The starting design was a 68-residue helical minibinder modelled against a thioesterase domain-containing protein from Thermomonosporaceae. All structures and mutation effects were computed, and none was measured experimentally.

Target sequence: MSVEAEAAELWNTLSGAELIQAIADGRFPEISDVNTHIGQVLVTAEPGRVEISWTPDEKLCNPGGTVHGGYIAMILDNAVCLAGASTCERFMPMLTLNLNVDYLRSVLAGQTYTVTGTCVHPGRTRMVSNAVITDAAGRPAAQASASVLPNKAFAR

Starting design: MSPEMEKMLDAVLKIMLQNPDMTVDEAAKEYLRRQGRSGSEEAKKLIQTINALMFIYLPKAMRRRRQQ

Here is the predicted structure of the unmutated complex.
């Protein structure tokens, strides 16, 4: 079976959460250059919850050694979208309608953080998700709330 | 990805750009209709494949269009 045929079979048979897990497991391709660039590592996905491991590289930092708030917002955005997608019967890319970020503690390059996305309202056309970045001690570094919706171009 | 598949995805993408309210599935169906290949089980499988691969292909396709 070709790589294309295998990807198509997973796309057409797996739930949203299962497809996200397939990406985490290397069974479905990671297609976003920006996710690779920021160092996002998918770990687990289940309906309504995703977990990402993040060890930001020094290139993501301001001169003072703390990670730029734009990159923090970006990985929180990824988490809220993936959390929404994980509730779907089949995976759909998500579009962010709004993202509200609270910056709580500095994020430092070379430290490993857990980013957890949770979908709290899996509405059909509008989903509400939250995300949090926690350090190894369990302390929150940043959090977000968001509304997201499925990208209808990929409706099946 | 094979050159044949990329050519097909480019053609479907062109239909989508000309018809911004079409889904990927609808554009794939229109592409196959223009080719005289609609309605078969083979066509249904191709639509499913195009849907899956368009998600993967879009970043590359958009970069290529900027370089035309």
């Amino acid at each position: 079976m070709s790589v294309e045929a295998e990807a198509a079979e997973l796309w057409n048979t797996l739930s949203g959460a299962e497809l996200i897990q397939a990406i985490a497991d290397g069974r479905f391709p990671e297609i976003s250059d920006v996710n690779t660039h920021i160092g996002q590592v998918l770990v687990t996905a289940e309906p309504g919850r995703v977990e990402i491991s993040w060890t930001p590289d020094e290139k993501l930092c301001n001169p003072g050694g703390t990670v730029h708030g734009g990159y923090i917002a970006m990985i929180l955005d990824n988490a809220v979208c993936l959390a929404g997608a994980s509730t779907c019967e089949r995976f759909m890319p998500m579009l962010t309608l709004n993202l509200n970020v609270d910056y709580l503690r500095s994020v430092l390059a070379g430290q490993t953080y857990t980013v957890t996305g949770t979908c709290v309202h899996p509405g059909r056309t509008r989903m509400v998700s939250n995300a949090v970045i926690t350090d190894a001690a369990g302390r929150p570094a940043a959090q977000a709330s968001a509304s997201v919706l499925p990208n209808k171009a990929f409706a099946r | 990805m094979s050159p044949e598949m990329e050519k097909m995805l480019d053609a479907v993408l062109k239909i989508m750009l000309q018809n911004p309210d079409m889904t990927v599935d609808e554009a794939a169906k229109e592409y196959l209709r223009r080719q005289g290949r609609s309605g078969s089980e083979e066509a249904k499988k191709l639509i499913q494949t195009i849907n899956a691969l368009m998600f993967i292909y879009l970043p590359k396709a958009m970069r290529r269009r900027r370089q035309q």

The binder's third helix supplied most of the interface. Its Phe55 sat in a hydrophobic pocket formed by target Trp11, Ile31, Phe91, Pro93 and Phe154. Nearby, binder Asn51 hydrogen-bonded to target Trp11, while binder Ala52 and Ile56 covered adjoining nonpolar surface. From helix 2, binder Val24 made a backbone-to-backbone hydrogen bond with target Ala153. Below, residues belong to the binder unless labelled as the target's.

## Trial 1

The pair p.Val12Thr and p.Lys29Glu ranked better than the start and became the current lead. Neither position, in helices 1 and 2 respectively, held a steady target contact before or after. Met54 newly rested against target Phe154, so the benefit may have been indirect.

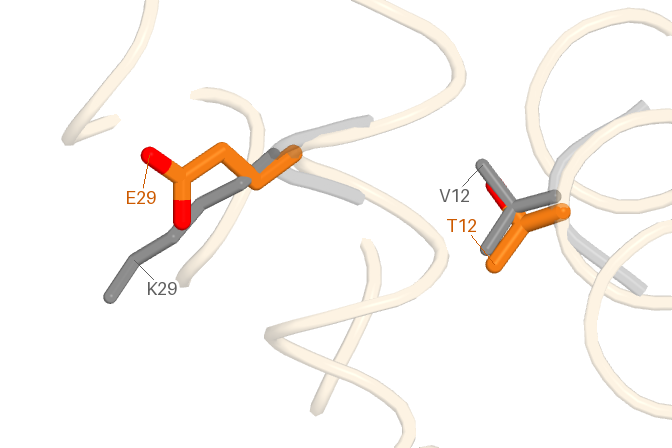
Mutations p.Val12Thr and p.Lys29Glu, with old side chains gray and new ones orange; target residues, blue in close-ups, were too distant to draw. Each close-up shows one of several predicted models, with close polar atoms joined by dashes; the text goes by what most predictions agree on, which may be fewer bonds.

## Trial 2

With p.Gln48Asn and p.Phe55Leu, the modelled interaction got weaker. The shorter Asn48 lost a backbone hydrogen bond with target Asn12, and Leu55 no longer reached target Phe91. Either loss of reach along helix 3 could have been responsible.

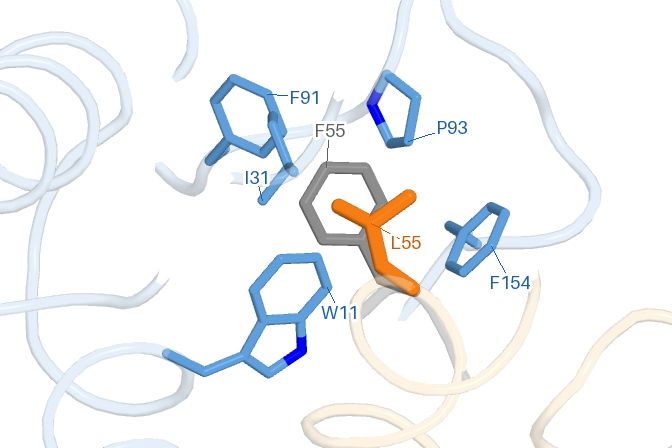
Mutation p.Phe55Leu among target Trp11, Ile31, Phe91, Pro93 and Phe154.

## Trial 3

On its own, p.Ile50Leu was computed to be favorable and joined the current lead. This helix 3 position had no lasting target contact in either form. Leucine generally suits helices better than β-branched isoleucine, which may have helped.

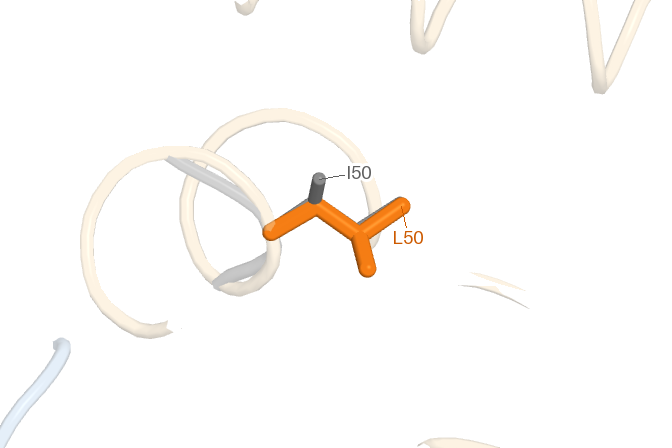
Mutation p.Ile50Leu, with no target residue near enough to show.

## Trial 4

The mutation p.Asn51His ranked worse than the current lead. Histidine lay against target Trp11, Phe154 and Arg156 and hydrogen-bonded to the target Phe154 backbone, but gave up asparagine's hydrogen bond to target Trp11. The added contacts apparently did not make up for the small amide's fit.

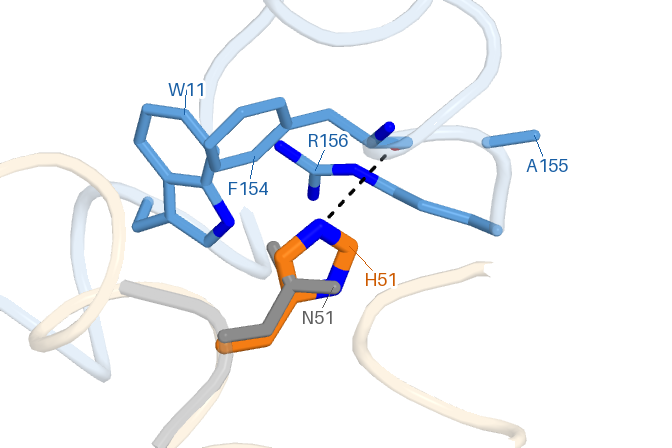
Mutation p.Asn51His beside target Trp11, Phe154, Ala155 and Arg156.

## Trial 5

Combining p.Asn51Gln with p.Ala52Val made the design less likely to bind, by the model. Gln51 kept the hydrogen bond to target Trp11 and added others to the backbone of target Phe154 and Ala155. Val52 extended alanine's contacts with target Ala8 and Trp11 to target Ala7 and Phe28. However, Thr23, Gln48 and Thr49 all lost interactions, suggesting that the extra bulk shifted the binder.

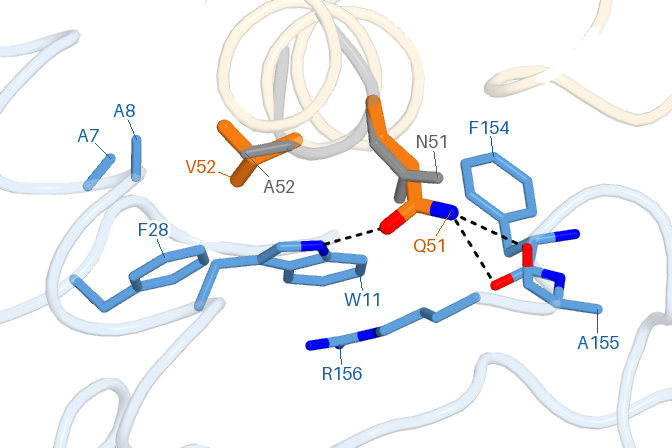
Mutations p.Asn51Gln and p.Ala52Val near target Ala8, Trp11, Phe28 and Phe154.

## Trial 6

Introducing p.Met5Leu left the ranking essentially unchanged, and it was not kept. Neither side chain engaged the target steadily from helix 1, and new packing of Met1 against target Glu4 brought no evident advantage.

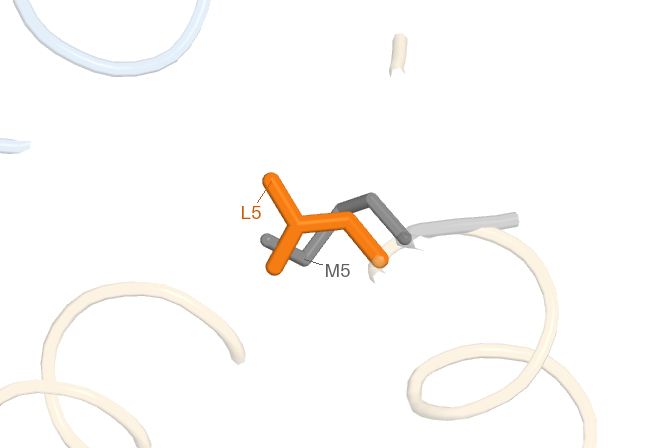
Mutation p.Met5Leu, with no target residue within drawing range.

## Trial 7

The variant carrying p.Ala52Thr, p.Leu53Val and p.Phe55Ser was far inferior by the score. It could not be placed reliably on the target, so its contacts were unknown. Small, polar serine would probably leave the hydrophobic pocket unfilled, although the new β-branched residues could also have strained helix 3.

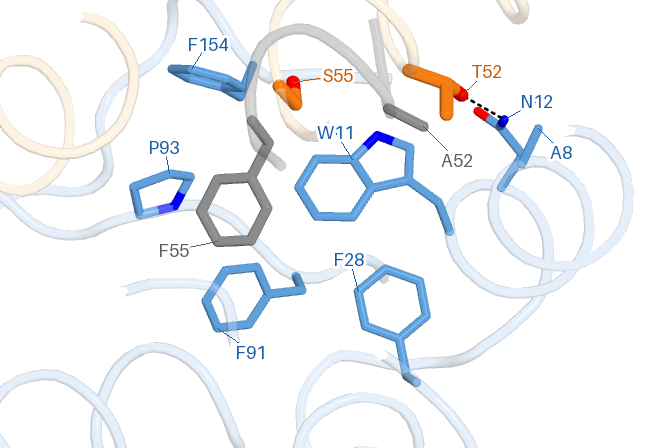
Mutations p.Phe55Ser and p.Ala52Thr with target Ala8, Trp11, Phe91 and Phe154.

## Trial 8

Together, p.Asn51Asp and p.Tyr57Lys were computed to be strongly unfavorable. Asp51 lost the hydrogen bond to target Trp11 and only grazed that region, while Lys57 replaced tyrosine's hydrogen bond to target Glu4 with a salt bridge. Thr23, Thr49 and Phe55 also lost packing. A charged carboxylate may have been poorly suited to the pocket's aromatic rim.

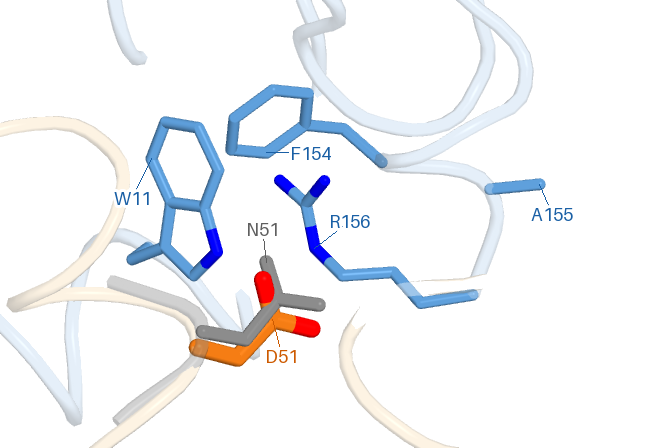
Mutation p.Asn51Asp beside target Trp11, Phe154, Ala155 and Arg156.

## Trial 9

The modelled interaction got much weaker with p.Met1Tyr, p.Ala52Val and p.Leu53Arg. Tyr1 lost the N-terminal backbone hydrogen bond to target Glu4, and Arg53 exchanged packing on that glutamate for a salt bridge. Val52 retained alanine's partners, but Thr49 left target Ala8 and Phe55 left target Phe28. Again, a new charge pair seemed unable to offset losses elsewhere.

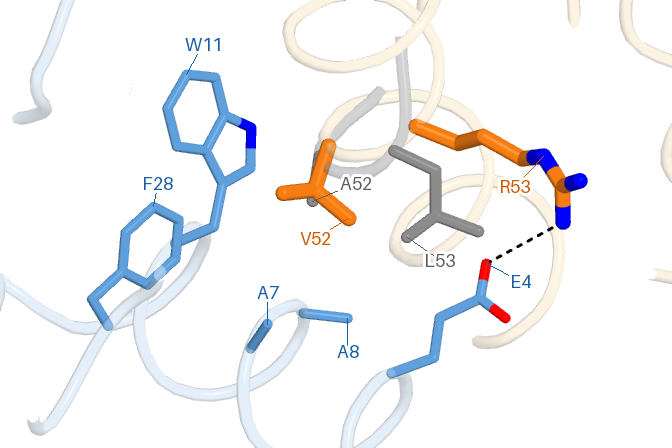
Mutations p.Ala52Val and p.Leu53Arg near target Glu4, Ala8 and Trp11.

## Trial 10

A design with p.Asn51His, p.Ala52Val and p.Phe55Tyr was inferior by the score. Tyr55 preserved phenylalanine's pocket contacts, whereas His51 again lacked the hydrogen bond to target Trp11. Val52 spread onto target Ala7 and Phe28, and Thr23, Gln48 and Thr49 lost interactions as in trial 5, which pointed tentatively to crowding at positions 51 and 52.

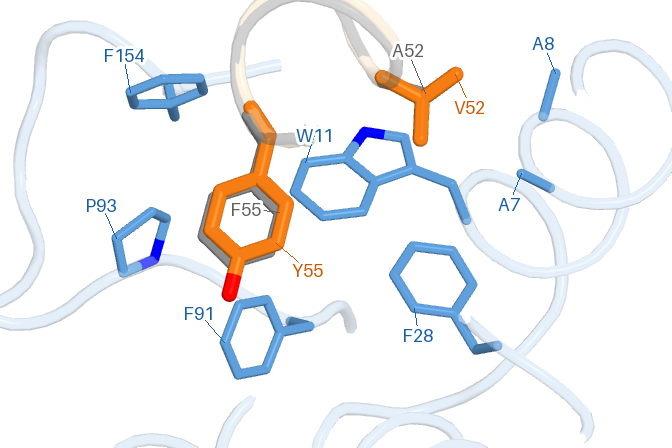
Mutations p.Phe55Tyr and p.Ala52Val among target Trp11, Phe28, Phe91 and Phe154.

## Trial 11

The set p.Thr23Ser, p.Ala52Val and p.Tyr57Asp ranked worse. Ser23, in a loop, still met target Ala153, but Asp57 lost the hydrogen bond to target Glu4, possibly through charge repulsion. Broader contact by Val52 came with Thr49 parting from target Ala8 and Phe55 from target Phe28.

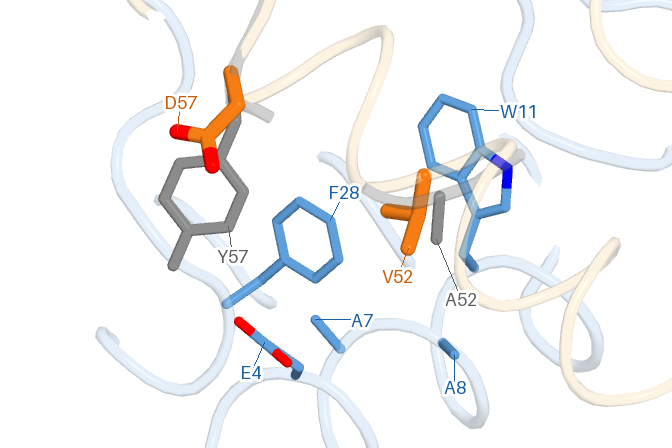
Mutations p.Ala52Val and p.Tyr57Asp with target Glu4, Ala8, Trp11 and Phe28.

## Trial 12

With p.Gln48Lys, p.Thr49Leu and p.Phe55Tyr, the design was more likely to bind, by the model, and became the current lead. Lys48 kept the backbone hydrogen bond with target Asn12, and position 49 switched its packing from target Ala8 to target Glu4. Tyr55 maintained the pocket contacts, including target Phe28. Leucine's helix preference or lysine's charge near an acidic target helix may have helped, but no mutation was tested alone.

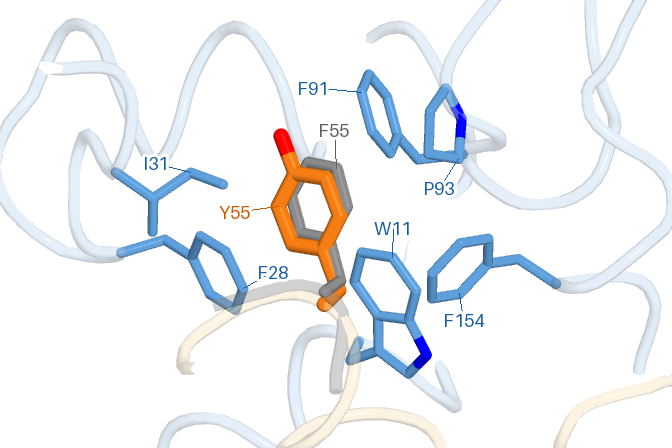
Mutation p.Phe55Tyr among target Trp11, Phe28, Ile31, Phe91, Pro93 and Phe154.

## Trial 13

Against the new lead, p.Met1Arg, p.Val24Trp and p.Arg63Val ranked far worse. Arg1 touched target Glu4 without the earlier backbone hydrogen bond, and Val63 lost a marginal contact with target Asp33. Trp24 kept the backbone bond to target Ala153, but Met54 separated from target Phe154, perhaps displaced by the large indole.

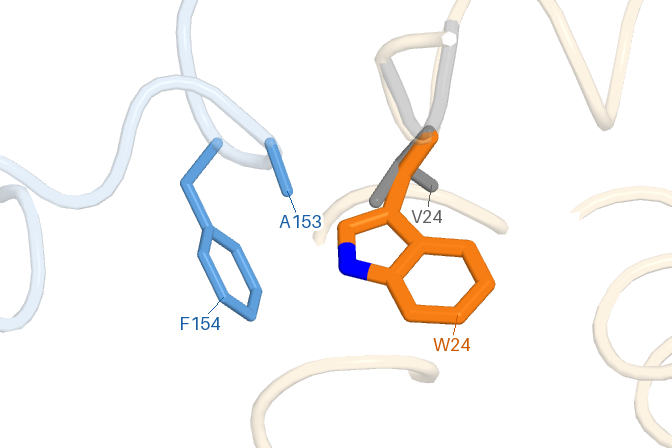
Mutation p.Val24Trp beside target Ala153 and Phe154.

## Trial 14

The combination of p.Met16Val, p.Lys48Glu and p.Ile56Val was computed to be highly unfavorable. Val16 lost a faint contact from helix 1 to target Ala153, Glu48 lost the bond with target Asn12, and the smaller Val56 still met target Phe28, Pro29 and Ile31. Thr23 and Tyr57 lost interactions while others appeared, including a salt bridge from Asp21 to target Lys152. The binder may have settled into a poorer position.

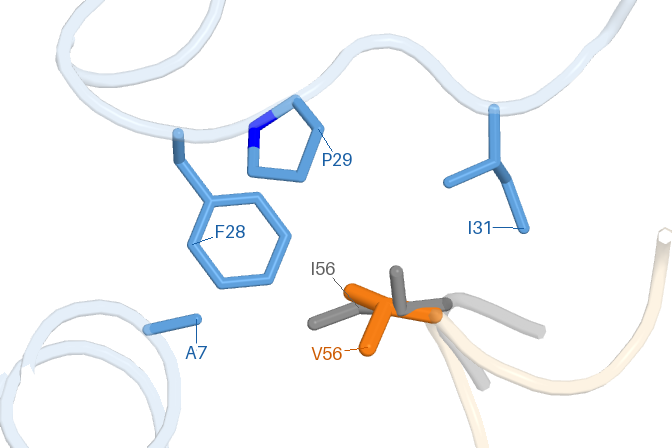
Mutation p.Ile56Val near target Ala7, Phe28, Pro29 and Ile31.

## Trial 15

By the model, p.Thr23Gln, p.Val24Tyr and p.Ala52Val made binding much less likely. Gln23 only skimmed the target loop where threonine had rested, although Tyr24 preserved the backbone bond to target Ala153. Val52 reached target Phe28 while Ile56 lost target Phe28 and Pro29, consistent with competition for limited space.

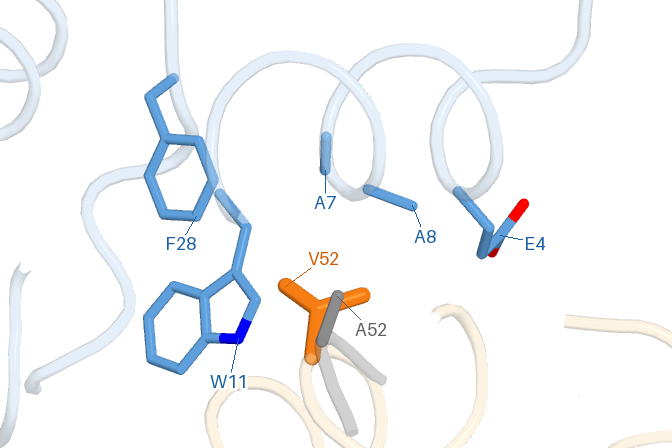
Mutation p.Ala52Val with target Ala7, Ala8, Trp11 and Phe28.

## Trial 16

After p.Leu53Tyr, p.Met54Tyr and p.Tyr55Leu, the modelled interaction got far weaker. Tyr53 and Tyr54 retained their respective partners, target Glu4 and Phe154. Leu55 lost target Phe28, Ile31 and Phe91, and Lys48 lost its bond with target Asn12. Neighboring rings apparently could not substitute for one inside the pocket.

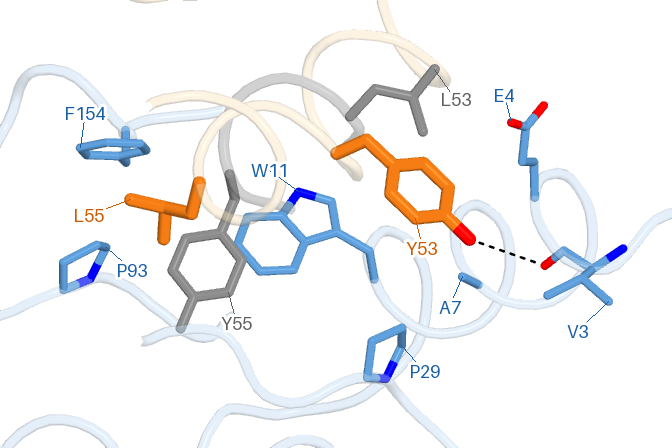
Mutations p.Tyr55Leu and p.Leu53Tyr near target Glu4, Trp11, Pro93 and Phe154.

## Final design and target preferences

The best design came from trial 12 and ranked far better than the start, with a confidently predicted interface. It carried p.Val12Thr, p.Lys29Glu, p.Gln48Lys, p.Thr49Leu, p.Ile50Leu and p.Phe55Tyr.

Final design: MSPEMEKMLDATLKIMLQNPDMTVDEAAEEYLRRQGRSGSEEAKKLIKLLNALMYIYLPKAMRRRRQQ

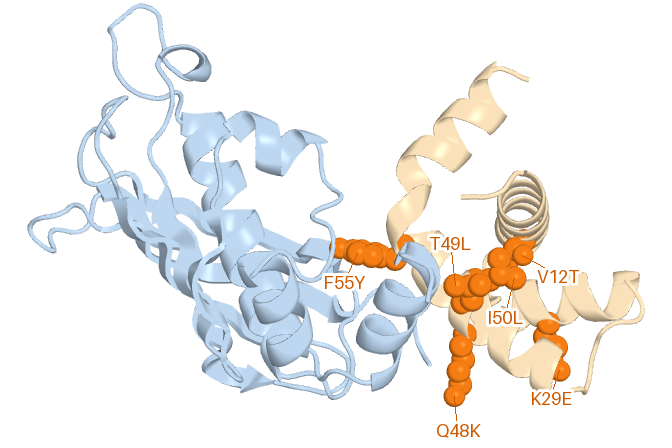
The final complex, with the target pale blue, the binder pale orange and side chains differing from the start as orange spheres.

The predictions favored an aromatic residue, phenylalanine or tyrosine, at binder position 55 to fill the pocket around target Trp11 and Phe154. Around it, they favored a small amide at 51 to hydrogen-bond with target Trp11, alanine at 52, and isoleucine at 56 against target Phe28, Pro29 and Ile31. In the best design, compact Thr23 and Val24 joined Met54 in holding the target's C-terminal loop, Lys48 bonded with target Asn12, and Met1, Leu49, Leu53 and Tyr57 surrounded target Glu4. Away from the interface, leucine was preferred to isoleucine at 50.

The predictions disfavored histidine at 51 and, on the weaker evidence of combined mutations, glutamine or aspartate there, leucine or serine at 55, β-branched residues at 52, large rings at 24, and acidic residues at 48 or 57. Extra contacts and salt bridges generally did not pay when existing packing and hydrogen bonds were lost.